# Nanobody changes against a DUF1828 domain-containing protein

The target is a DUF1828 domain-containing protein from the Terrabacteria group.

Target sequence: MLDLYEAVKNCKLGAFLRTFENRIIITTLIFFKNYDESVALYIEPTDEENTYIISDCHSVTDYWETMYINPDDFKEQISKIGISFEDRCFNSKIYATNEQDLHSSIWRFIEKLFLLANIELLK

Starting nanobody, numbered sequentially along the chain: QVQLVESGGGLVQAGASLRLSCAASGSISDSRILFMGWYRQAPGKQRELVAAIIGRRGHPNYADSVKGRFTISRDRAKNMVYLQMNSLKPEDTAVYYCNFDYLEGGSYEESWGQGTQVTVSS

All structures here are computed, so every effect on binding is a prediction, not a measurement.

## Step 1: F35L/D101S

Binder F35 in CDR1 lies against target R18, while D101 in CDR3 forms a salt bridge with that arginine and touches target F16. The variant ranks about level with the start and is set aside. L35 contacts target F16 and R18, and S101 hydrogen bonds to R18, although binder N99 stops doing so. The new contacts may offset the lost ones.

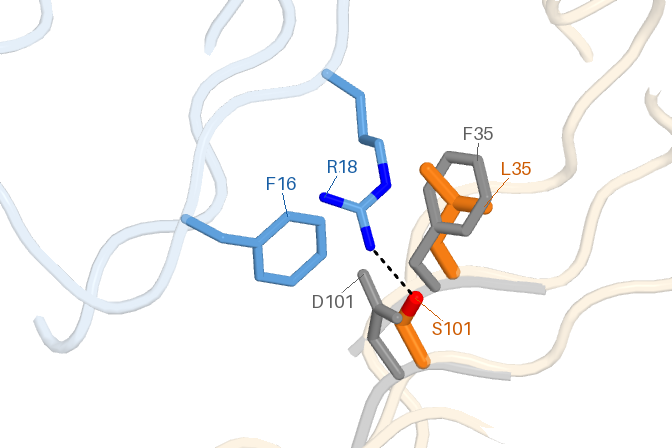
F35L/D101S beside target F16 and R18, with old side chains gray, new ones orange and target residues blue. Throughout, dashed lines are the polar contacts of just the one model drawn; the discussion ignores those that don't recur across predictions.

## Step 2: I54N/G58V

In CDR2, I54 rests on target I25, and G58 has no consistent partner. This pair ranks worse than the start. The variant cannot be placed reliably on the target, so its contacts are unknown. Asparagine may suit a hydrophobic spot poorly, or valine may strain a loop that needs glycine's flexibility.

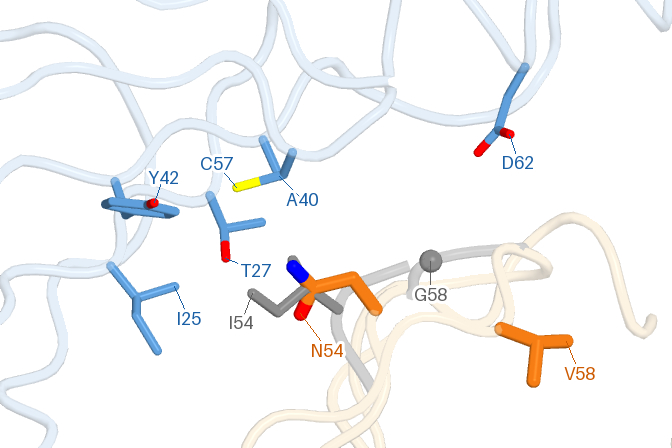
I54N/G58V, with target residues including I25, Y42 and C57.

## Step 3: S107D

Binder S107 in CDR3 makes no lasting contact with the target. Replacing it leaves the ranking essentially unchanged, and the start is retained. The aspartate finds no partner either, which probably explains why its charge matters little.

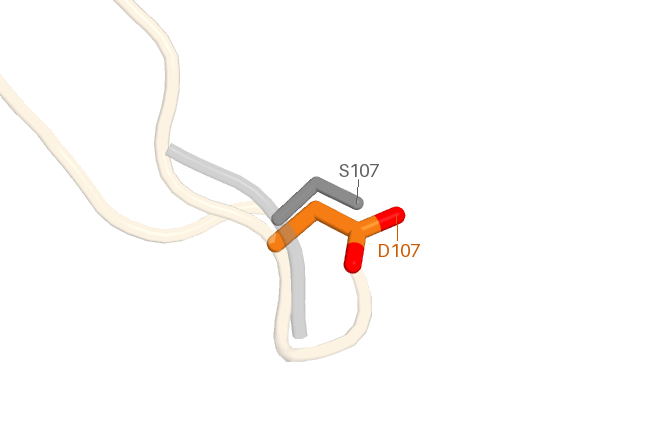
S107D, with no target residue near enough to draw.

## Step 4: S31T

S31 in CDR1 touches target D36. With threonine there, the design ranks about the same and is not kept. T31 loses the contact, but neighboring binder R32 now leans on D36 and hydrogen bonds to its backbone, perhaps making an even trade.

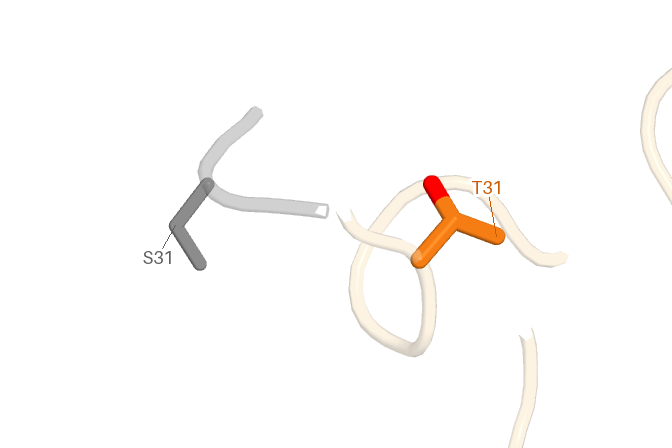
S31T, with the old binder overlaid on the new pose and no target residue within drawing range.

## Step 5: Y102F

Y102 in CDR3 only grazes target F16. Removing its hydroxyl makes no real difference to the ranking, so the start remains the best design so far. F102 has no steady contact, suggesting that this side chain contributes little to the interface.

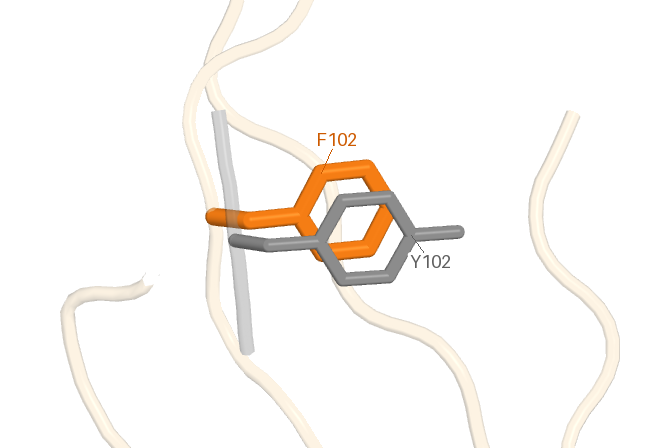
Y102F, with no target residue close enough to show.

## Step 6: A52K/G55N/N61G

These positions all lie in CDR2: A52 brushes target F20, G55 brushes target E37, and N61 packs against F20. The combination ranks worse than the start and yields no dependable pose. Lysine could crowd the interface, and moving a glycine could alter the loop's shape, but the effects cannot be separated.

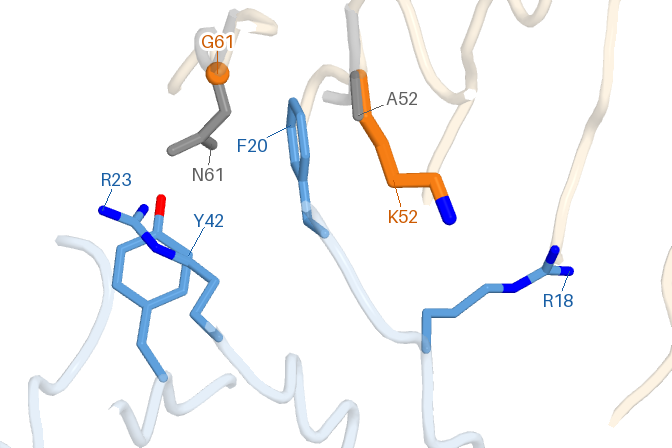
N61G and A52K, with the variant overlaid on the earlier design's pose, beside target R18, F20, R23 and Y42.

## Step 7: S31T/R57S

Binder S31 touches target D36, while R57 in CDR2 forms salt bridges with target D36 and E37 and a backbone hydrogen bond to E37. The variant ranks better, and both changes are carried forward.

S57 now hydrogen bonds to target D62 through both side chain and backbone, while T31 has no regular partner. Binder I54 gains target C57, binder L103 gains target F31, and binder L34 leaves target T27. Since S31T alone is neutral, R57S is the likely cause, perhaps because a small polar residue lets the loop settle against the helix carrying D62.

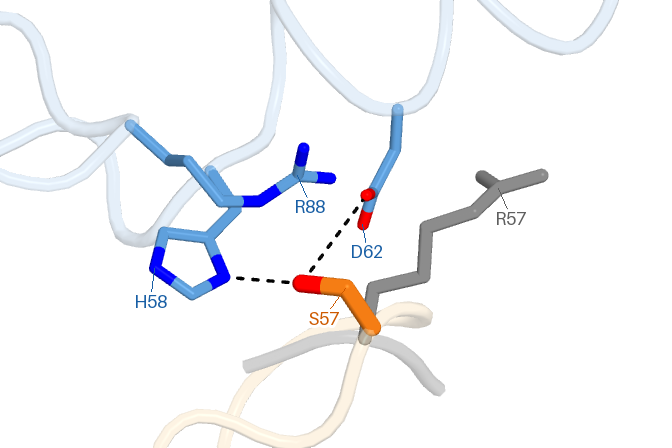
R57S, with the old binder overlaid on the new pose, near target H58, D62 and R88.

## Step 8: I54M/N61W

Binder I54 sits against target I25 and C57, and binder N61 touches target F20 and hydrogen bonds to target R23. This variant ranks far worse than the best design so far. No trustworthy pose emerges. Both replacements are bulkier or longer, so crowding is plausible, and tryptophan also lacks asparagine's hydrogen bond acceptor.

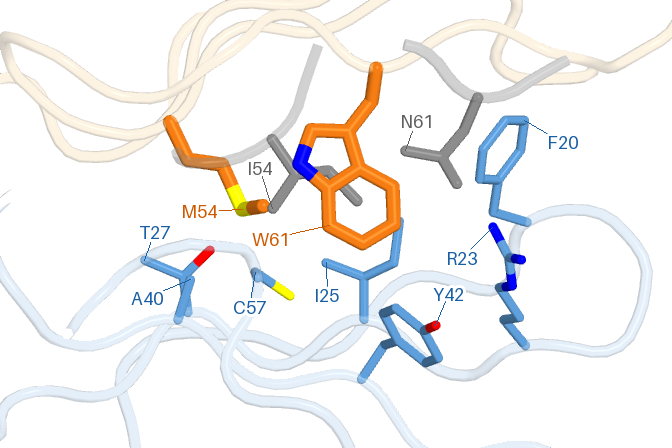
I54M/N61W amid target residues including F20, R23, I25 and C57.

## Step 9: D30N/H59Y/E110D

D30 in CDR1 has no stable contact, H59 in CDR2 rests on target H58, and E110 in CDR3 touches target F16 and forms a salt bridge with target R18. Together the changes rank better, and all are kept.

Y59 spreads across target Y42, C57, H58 and C89, while N30 and D110 make no steady contact. Target E37 swaps its salt bridge from binder R56 to framework R76, and binder I54 leaves C57. The larger ring's broader packing is an attractive explanation, but no variant isolates it.

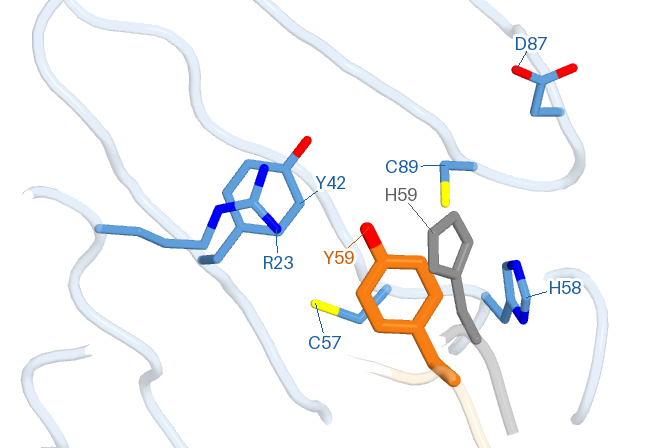
H59Y with target residues including Y42, C57, H58 and C89.

## Step 10: L34P

L34 in CDR1 now contacts target F16 and L29. Proline ranks better and joins the best design so far. P34 lies against target T27, which also gains a hydrogen bond from binder D101 and packing from binder Y108. Binder S57 picks up target R88, although binder R56 loses its backbone bond to target D62 and binder L103 leaves target L29. Removing the branched leucine may let CDR1 and CDR3 close around T27.

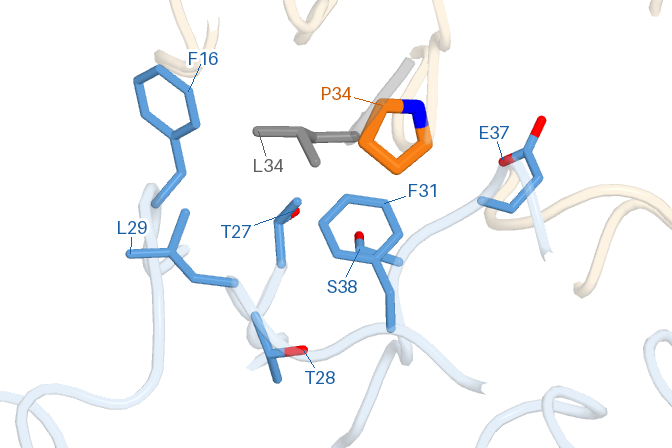
L34P with target residues including F16, T27 and L29.

## Step 11: P60K/S107D

Neither P60 in CDR2 nor S107 in CDR3 consistently touches the target. The pair ranks better and is carried forward. The new side chains also lack partners, and binder S57 loses its hydrogen bond to target R88, so the contacts do not explain the gain. S107D is neutral in the starting design, which hints at P60K, but the background has since changed.

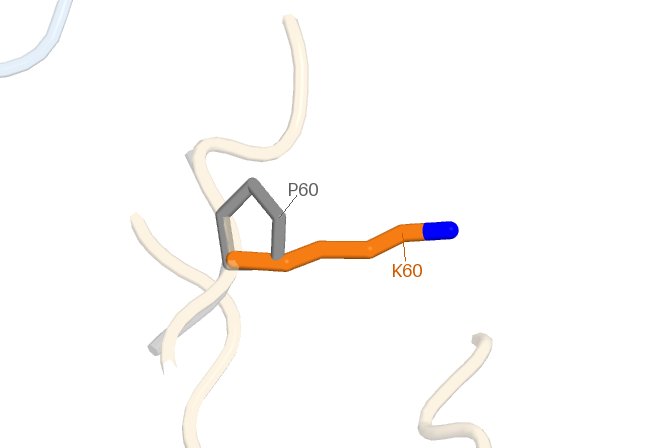
P60K, with no target residue near enough to appear.

## Step 12: P34R

Binder P34 rests on target T27. Arginine in its place ranks better and is kept. R34 preserves that contact, reaches target A40 and hydrogen bonds to the backbone of target S38. Elsewhere, backbone hydrogen bonds form from binder R56 to target D62 and from binder Y62 to target R23. Binder R32 loses its salt bridge to target D36, and binder Y59 gives up R23 and cedes target Y42 to binder N61. Arginine probably fits because its long stem packs while its tip reaches a backbone acceptor.

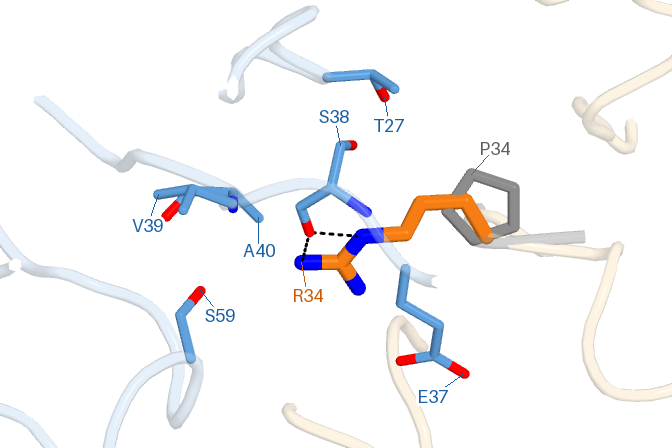
P34R with target residues including T27, S38 and A40.

## Step 13: R56H/Y59F

R56 in CDR2 packs against and hydrogen bonds to target Y35, forms salt bridges with target D36 and E37, and makes backbone bonds to target E37 and D62. Binder Y59 covers target C57, H58 and C89. The result ranks worse and is dropped.

H56 keeps the backbone bonds but loses Y35 and the salt bridges. F59 retains the ring's packing and adds target Y42. Losing a positive charge beside an acidic loop seems the likelier cost, though neither change is tested alone.

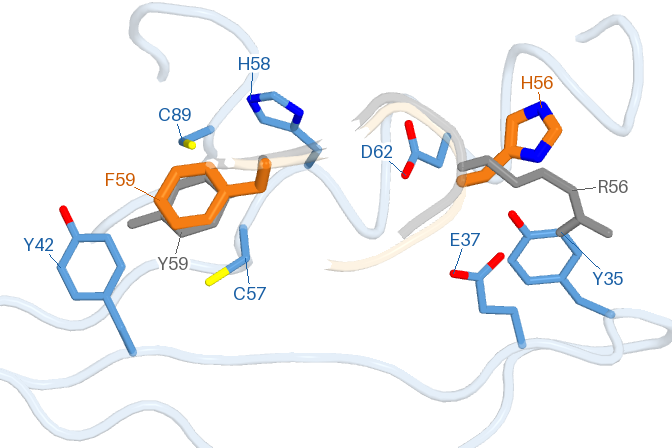
R56H/Y59F with target residues including Y35, E37, H58 and D62.

## Step 14: I54Y/R56Y

Binder I54 touches target C57, while binder R56 engages target Y35, D36, E37 and D62. With tyrosine at both positions, the design ranks far worse. Y54 contacts target I25 instead, and Y56 retains only a backbone bond to E37. The missing salt bridges probably matter, and a large ring at position 54 may add to the penalty.

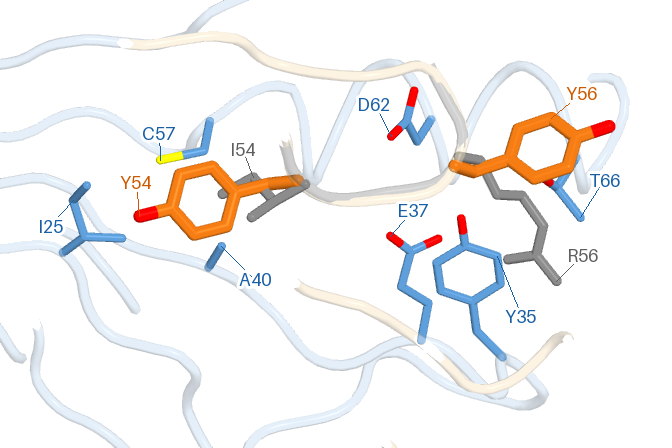
I54Y/R56Y with target residues including I25, Y35, E37 and C57.

## Step 15: T31M/R56S/Y108F

Binder T31 skims target D36, and binder R56 holds the acidic loop. Y108 in CDR3 nestles among target A15, F16, T27, L29 and S38, hydrogen bonding to the side chain and backbone of S38. These changes rank worse than the best design so far.

M31 has no firm contact, and S56 keeps only the backbone bond to target E37. F108 loses T27 and S38, and binder R34 leaves target A40. The lost charge, the lost hydroxyl or both could be responsible.

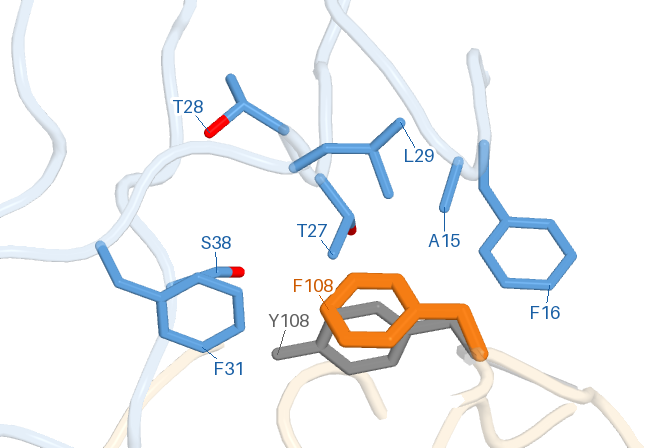
Y108F with target residues including A15, F16, L29 and S38.

## Step 16: I54V/Y59E

Binder I54 and Y59 both touch target C57, with the tyrosine also covering target H58 and C89. The variant ranks far worse and is discarded. V54 shifts to target I25, while E59 touches target Y42 and H58 but loses C57 and C89. The backbone bonds to target D62 and R23 gained in step 12 disappear. A carboxylate is probably a poor substitute for a ring here, though the shorter valine may contribute.

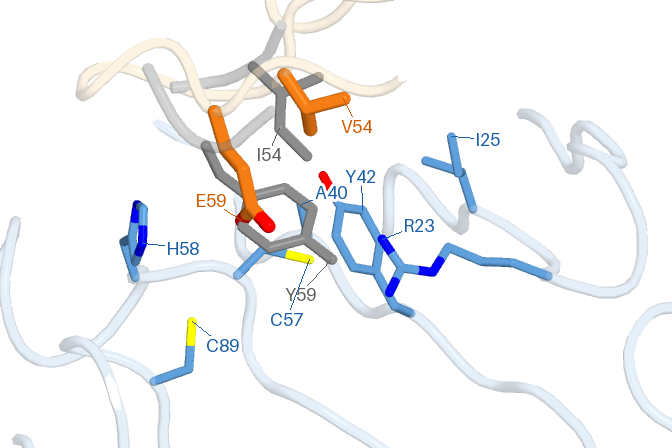
I54V/Y59E with target residues including I25, Y42, H58 and C89.

## Step 17: Y59I/L103N

Binder Y59 lies across target C57, H58 and C89, and L103 in CDR3 leans on target F31. Changing both gives a design that ranks far worse. I59 no longer reaches C89, N103 hardly meets F31, and binder R56 loses its backbone bond to target D62. Each change thins the nonpolar packing, so either may account for the drop.

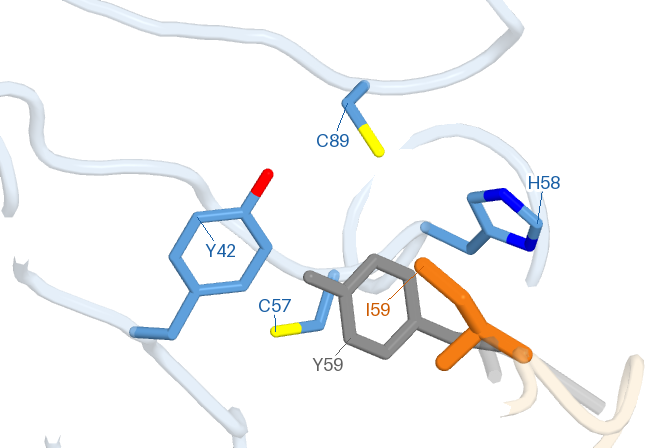
Y59I beside target Y42, C57, H58 and C89.

## Step 18: F35V/Y59L

Binder F35 lies against target R18, and binder Y59 against target C57, H58 and C89. This pair ranks far worse than the best design so far. V35 still touches R18, but L59 misses C89, and binder R56 again loses its bond to target D62. The pattern suggests that an aliphatic side chain cannot replace the ring at position 59, although F35V may carry its own cost.

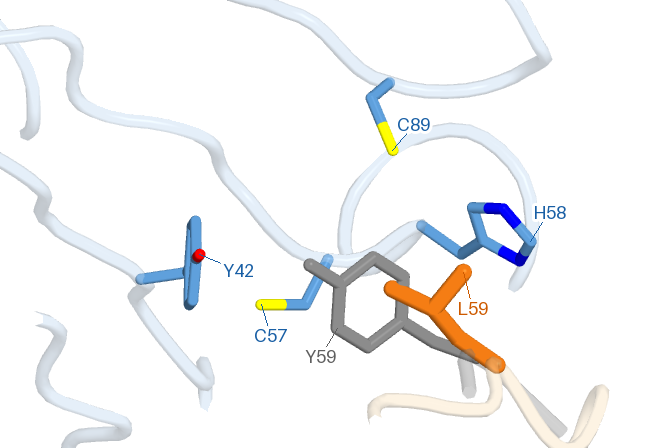
Y59L beside target Y42, C57, H58 and C89.

## The final design and what the target wants

The overall best is the design from step 12, which carries D30N/S31T/L34R/R57S/H59Y/P60K/S107D/E110D. It ranks far better than the start, and its interface is predicted with confidence.

Final sequence: QVQLVESGGGLVQAGASLRLSCAASGSISNTRIRFMGWYRQAPGKQRELVAAIIGRSGYKNYADSVKGRFTISRDRAKNMVYLQMNSLKPEDTAVYYCNFDYLEGGDYEDSWGQGTQVTVSS

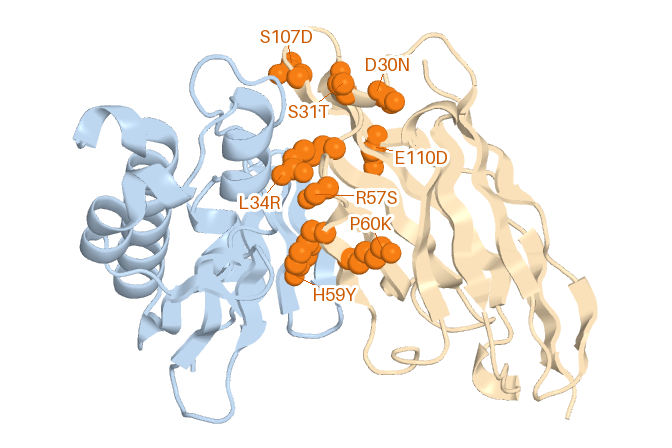
The final complex, with the target pale blue, the binder pale orange and side chains that differ from the start shown as orange spheres.

In CDR2, the predictions favor arginine at 56 facing target D36 and E37, a small hydrogen-bonding serine at 57 facing target D62, and an aromatic ring at 59 spanning target C57, H58 and C89. They also favor keeping binder I54 and N61. These preferences come from combined changes, so each is an inference. The cleanest evidence is at binder position 34, where proline outranks leucine and arginine outranks proline, packing against target T27 and A40 while bonding to the S38 backbone.

The rest of the modeled interface relies on binder F35, N99 and D101 around target R18, although leucine at 35 with serine at 101 is tolerated in the starting design. Hydrophobic L103 meets target F31, the ring and hydroxyl of Y108 engage target F16, L29 and S38, and framework L49 and D64 meet target F20 and R23, respectively.

The predictions disfavor variants that remove the arginine at 56, replace the ring at 59 with an acidic or aliphatic side chain, or disturb positions 54 and 61. Salt bridges alone are a poor guide: designs that give up those of binder R57 and E110 rank better, while every design that replaces R56 ranks worse.